User: A tryptophan sits on a helix of ACP S-malonyltransferase, near a leucine and a run of acidic side chains. How does this 75-residue minibinder meet that site?

Target: MQVILSDHNCEGHAKAIFDVLLYDGTWLQLVPMQMRWFRDIKLSTKAKDEEVWQLCQNRGYILLTGNRTANDKNESLEMAIRRLVTPDSLPVLTIGNLQRVLADPIYCRACGERLAEIVDELYKYRGITRLYIP

Starting binder: NNMTPRQRRQAARYKREAARALPRLGGRVRRQLERLLGAMADGMGPARLKRVVRMIKHEPEKLAAILERQHAKRQ

Co-folded model of the target and the binder:
Amino acid sequence: MQVILSDHNCEGHAKAIFDVLLYDGTWLQLVPMQMRWFRDIKLSTKAKDEEVWQLCQNRGYILLTGNRTANDKNESLEMAIRRLVTPDSLPVLTIGNLQRVLADPIYCRACGERLAEIVDELYKYRGITRLYIP
Amino acid sequence: NNMTPRQRRQAARYKREAARALPRLGGRVRRQLERLLGAMADGMGPARLKRVVRMIKHEPEKLAAILERQHAKRQ
């Protein structure tokens, strides 16, 4: 069963997206997956982005994160991923517009369906550093 | 409802692919899936239909069990 780890900065958004799959039809039976939070794996919210990414790779987790401005944190994670990625690496999924996840049910549903599509066809996305959803 | 024209075309292609795959199944599971997809497929987007087509081809009895459970919950 594929695990999706939510970044601590977007737990509410990740929950809303996962609820689409949980309550909208047959998705989780067709494409089994589960959401995990930093608290579920006893991961500090102060953990460095590279450490979180490497943990996800080692455990087979897909990291789900928010699309923040490309200042220090997003650029630092991006640089770390590009140094460390292999052809088998799991992608980081990035929510393209956090505000719309909570404000626009159609957008939220699109994010959930894209998440399920990516998990269903994960072999196509291995080695890609970052995918934006929806 | 909420699909773009491109998404509607993709869904239609996968529905046709499902229809072409169903006659290759045994009679009981074929009839069950025809009934379930007749009731449910119009509410499915292209990504879900793509997964459904793959399961018709490789795990049709498992797909039928999944859809039957979901259909029963809606009743």

Model: All structures and binding effects here are computed predictions, with no experimental measurements behind them. On binder helix 3, Ala47 and Arg48 lie against that tryptophan, Trp27, while Arg48 and Arg51 touch the target's Leu30. Binder Lys50 forms salt bridges with target Glu117 and Glu121, as Arg51 and Arg54 do with target Asp120. From helix 4, Ile66, Arg69 and Gln70 meet the target between Gly25 and Leu30.

User: Binder Arg74, on helix 4, has no stable contact with the target. What does R74M do?

Model: Predicted affinity is lower, so Arg74 stays. The variant cannot be placed reliably on the target, which leaves no contacts to explain the drop.

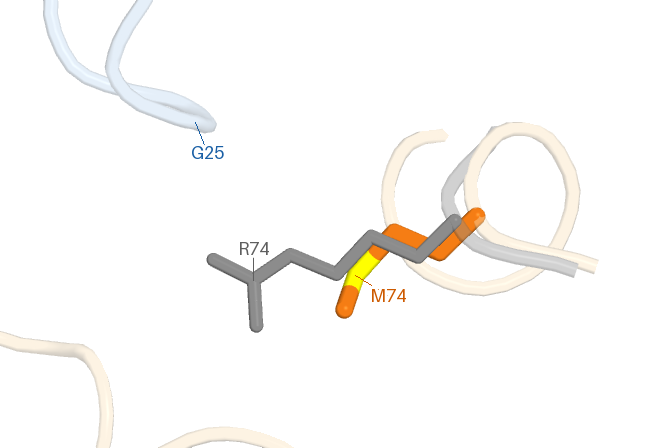
R74M is shown near target Gly25, with the old side chain gray, the new one orange and the target residue blue. These views use one predicted model apiece and draw its polar contacts as dashes; the description keeps to bonds found in a majority of the models.

User: On the same helix, Arg69 hydrogen-bonds to target Gln29. What about R69Y?

Model: This change is expected to enhance affinity, and the variant becomes the working design. Tyr69 only grazes Gln29, so the contacts do not account for the gain.

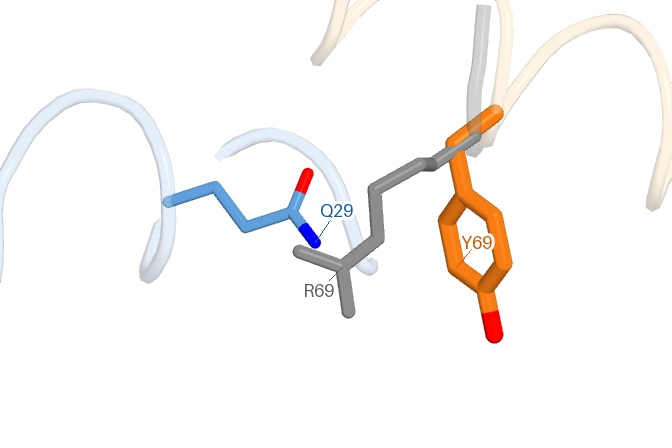
R69Y is shown with target Gln29.

User: Arg48 on binder helix 3 now pairs with target Asp24 and rests against Trp27 and Leu30. How does R48Y fare?

Model: Predicted affinity falls sharply, and the change is dropped. Tyr48 still touches Trp27 and Leu30 and hydrogen-bonds to target Thr26, but the salt bridge is gone. Binder Met55 also reaches Leu30, and Ile66 reaches Thr26. A rigid ring may fit poorly here despite the added contacts.

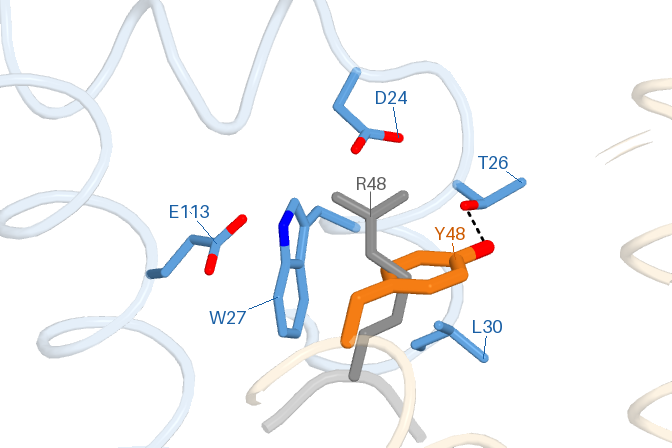
R48Y is shown among target Asp24, Thr26, Trp27, Leu30 and Glu113.

User: And R48F, replacing that same arginine against Asp24, Trp27 and Leu30?

Model: It scores below the working design, which keeps Arg48. Phe48 lies against target Thr26, Trp27 and Leu30. Some contacts form elsewhere, while binder Arg51 loses target Val31. Since phenylalanine lacks tyrosine's hydroxyl, the ring itself is probably part of the difficulty.

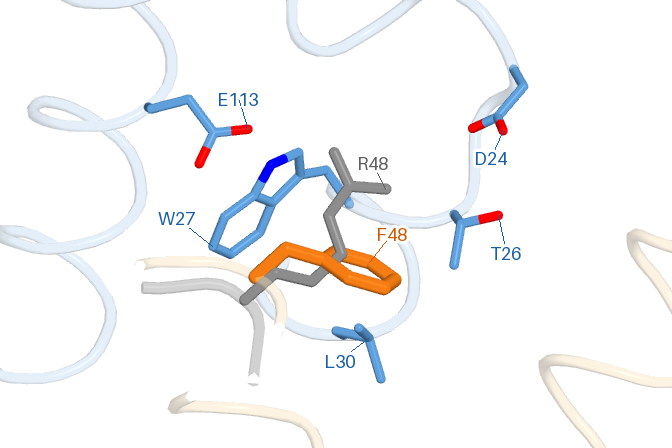
R48F appears with target Asp24, Thr26, Trp27 and Leu30.

User: What if R48V puts a small side chain in place of those arginine contacts?

Model: That is predicted to weaken binding and is set aside. Val48 reaches only Trp27, although binder Ala47 gains contact with target Glu113, and binder Met3 with target Arg109. A short, branched side chain probably cannot span the patch.

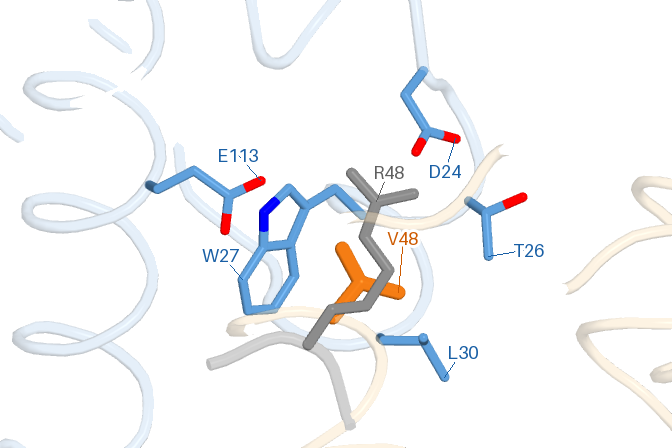
R48V is drawn beside target Asp24, Thr26, Trp27 and Leu30.

User: How does R48M compare with the arginine on Asp24, Trp27 and Leu30?

Model: Predicted affinity is higher, and Met48 joins Tyr69 in the working design. It covers target Thr26, Trp27 and Leu30, while binder Arg74 takes up the Asp24 salt bridge and hydrogen-bonds to Thr26. Methionine is unbranched and flexible, like arginine's stem, and may follow this surface better than a ring or valine. Phenylalanine touches the same residues, which suggests that shape matters.

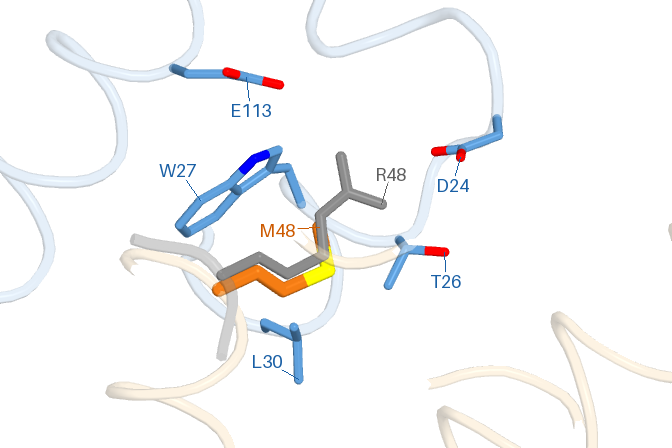
R48M is shown with target Asp24, Thr26, Trp27 and Leu30.

User: Leu63 on binder helix 4 just brushes target Leu30. What happens with L63Q?

Model: It is expected to reduce affinity greatly, so Leu63 remains. No dependable bound arrangement emerges. A polar amide might disturb the binder's own packing, but there are no contacts to confirm that.

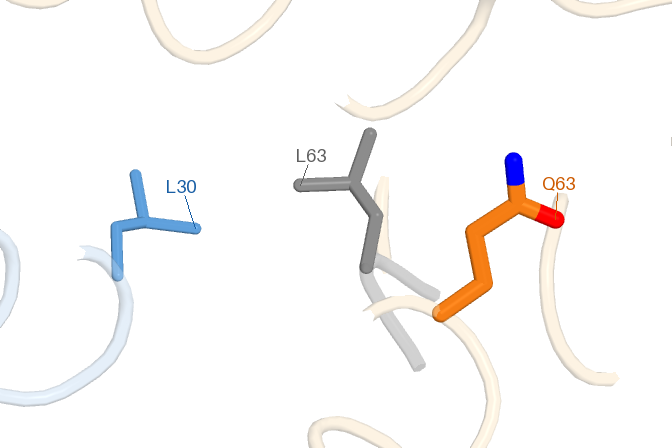
L63Q is shown near target Leu30.

User: Binder Arg51, on helix 3, touches target Leu30, Val31 and Asp120, with a hydrogen bond to the Leu30 backbone and a salt bridge to Asp120. What does R51I do?

Model: Predicted affinity rises, and Ile51 is carried forward. It gives up both polar bonds but keeps those neighbours and adds Trp27. Binder Lys50, Arg54 and Met55 settle against target Glu117, Asp120 and Leu30 respectively, while Ala47 leaves Trp27 and Glu117. The likely reason is that this mostly nonpolar spot suits a hydrocarbon side chain, with Arg54 still there to pair with Asp120.

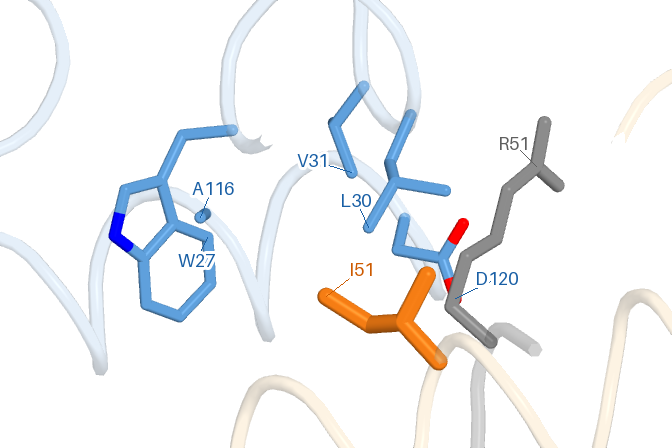
R51I is shown among target Trp27, Leu30, Val31, Ala116 and Asp120.

User: Back at binder Leu63, with its glancing touch on Leu30, what about L63A?

Model: Predicted affinity is about the same, and the working design keeps leucine. Ala63 makes no lasting target contact, though nearby packing shifts, with binder Val52 reaching Leu30. Leucine's bulk seems dispensable, so glutamine's penalty may come from its polarity.

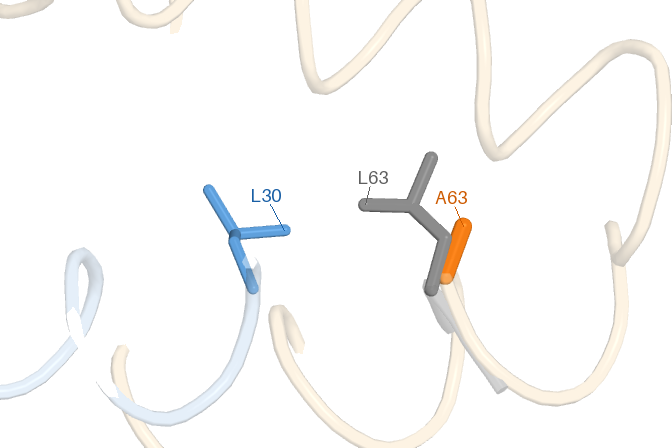
L63A appears beside target Leu30.

User: Arg54 on binder helix 3 lies against target Asp120 and forms a salt bridge with it. How does R54V do?

Model: It scores far below the working design and is not kept. Val54 has no consistent hold on the target, and the packing of binder Lys50 against Glu117 and Met55 against Leu30 also disappears. With isoleucine at 51, the change probably leaves Asp120 beside the interface without a positive partner.

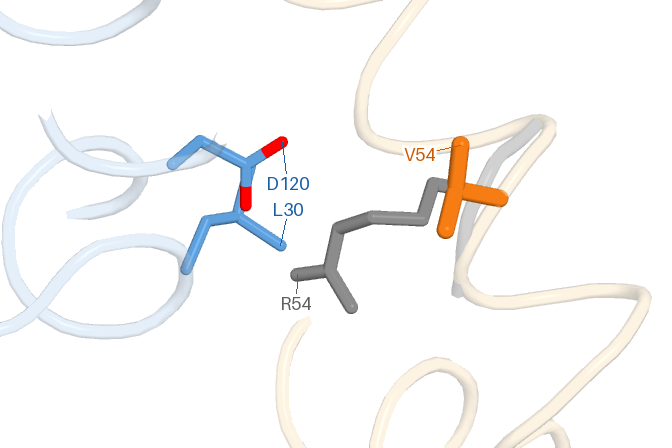
R54V is shown with target Leu30 and Asp120.

User: Nearby, binder Lys50 rests on target Glu117 and pairs with both it and Glu121. What about K50R?

Model: There is little change in predicted affinity, so lysine stays. Arg50 keeps the Glu121 bridge, loses Glu117 and comes close to the target's positive Arg114 and Lys124. New contacts from binder Ala47 to Glu117 and Ile51 to target Ala116 may offset that.

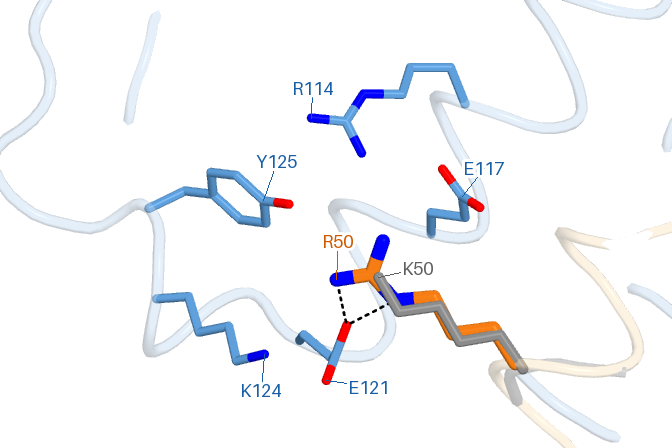
K50R is drawn with target Arg114, Glu117, Glu121, Lys124 and Tyr125.

User: Asn2, in a binder loop, skims target Arg109. What comes of N2R?

Model: The variant scores about level with the working design and is not adopted. Arg2 also only skims Arg109, and binder Ala47 picks up target Glu113. Position 2 is probably too peripheral to matter much.

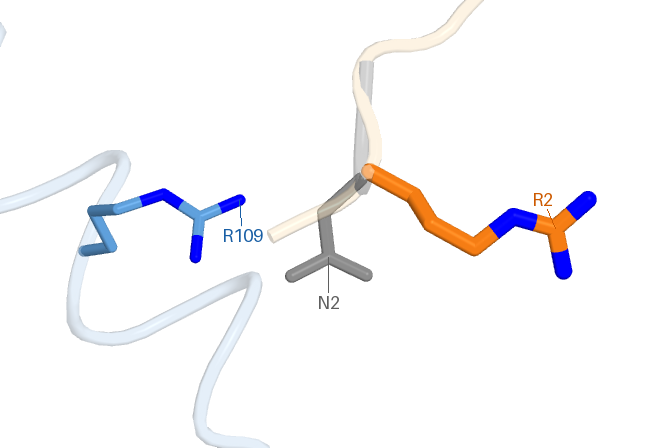
N2R is shown near target Arg109.

User: Pro5 on binder helix 1 has no regular partner on the target. And P5R?

Model: Predicted affinity is essentially unchanged, and Pro5 stays. Arg5 finds no partner either, presumably because it lies away from the interface.

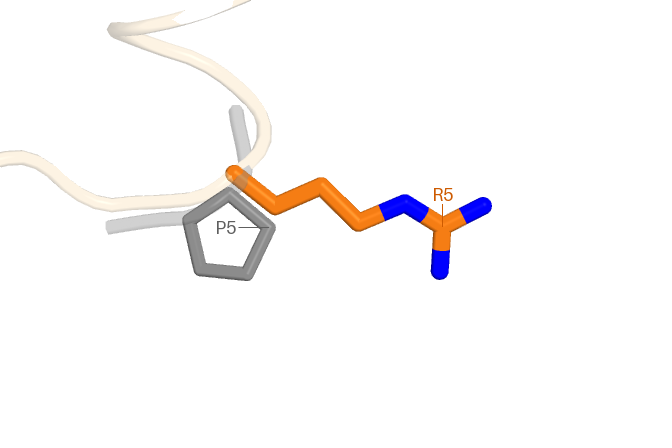
P5R is shown with no target residue close enough to draw.

User: Binder Met48 covers target Thr26, Trp27 and Leu30. What does M48L do?

Model: It is predicted to weaken binding, so methionine is retained. Leu48 touches only Trp27, as valine does. This supports the inference that the position needs reach and flexibility as well as nonpolar character.

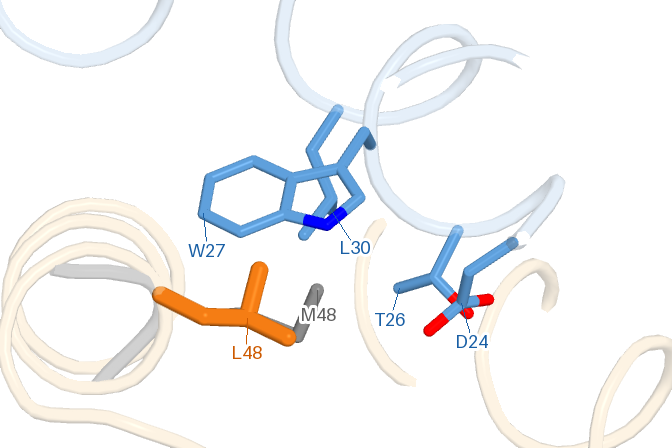
M48L is shown with target Asp24, Thr26, Trp27 and Leu30.

User: Ile66 on binder helix 4 sits against target Gln29 and Leu30. How does I66Y fare?

Model: Predicted affinity falls, and Ile66 stays. Tyr66 meets the same residues, so the contacts alone give no explanation, though the ring may be too bulky.

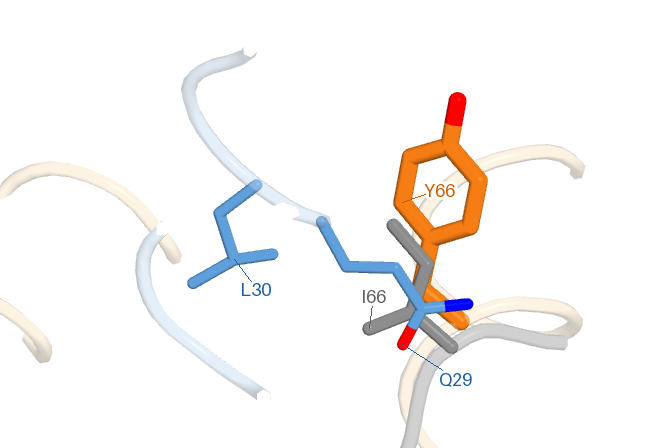
I66Y appears beside target Gln29 and Leu30.

User: And I66M, replacing the same isoleucine against Gln29 and Leu30?

Model: Predicted affinity is much lower, and the change is discarded. Met66 keeps both neighbours, but binder Met55 loses Leu30. Taken with the tyrosine result, this suggests that isoleucine's compact, branched shape fits better than a longer side chain.

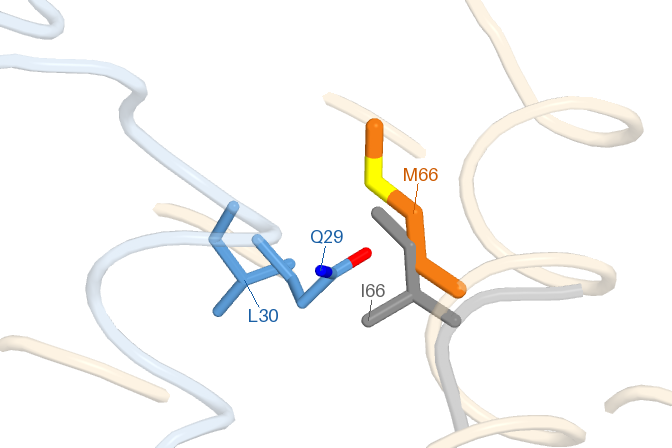
I66M is shown with target Gln29 and Leu30.

User: Which design comes out best overall?

Model: The one carrying R48M, R51I and R69Y, which scores far above the start and has a confidently predicted interface.

Its sequence is: NNMTPRQRRQAARYKREAARALPRLGGRVRRQLERLLGAMADGMGPAMLKIVVRMIKHEPEKLAAILEYQHAKRQ

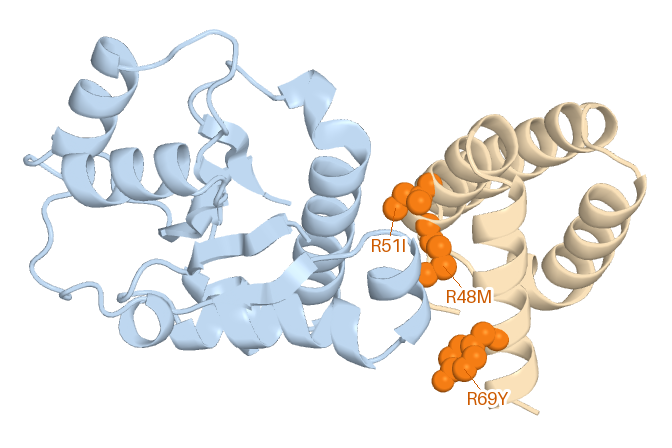
The whole final complex is shown with the target pale blue, the binder pale orange and the side chains that differ from the start as orange spheres.

User: What does this target want from a binder?

Model: The predictions favor a nonpolar centre over target Trp27 and Leu30, with a flexible methionine at binder position 48 and isoleucines at 51 and 66, supported by Met55. Around it they favor positive partners for the target's acids: Lys50 for Glu117 and Glu121, Arg54 for Asp120, and Arg74 for Asp24. Arginine does about as well as lysine at 50. Binder Gln70 lies over target Gly25 and Thr26 and hydrogen-bonds to Gln29, and tyrosine is preferred to arginine at 69 for reasons the contacts leave open.

The predictions argue against aromatic rings, valine or leucine at 48, glutamine at 63, tyrosine or methionine at 66, and trading the arginines at 54 and 74 for nonpolar side chains.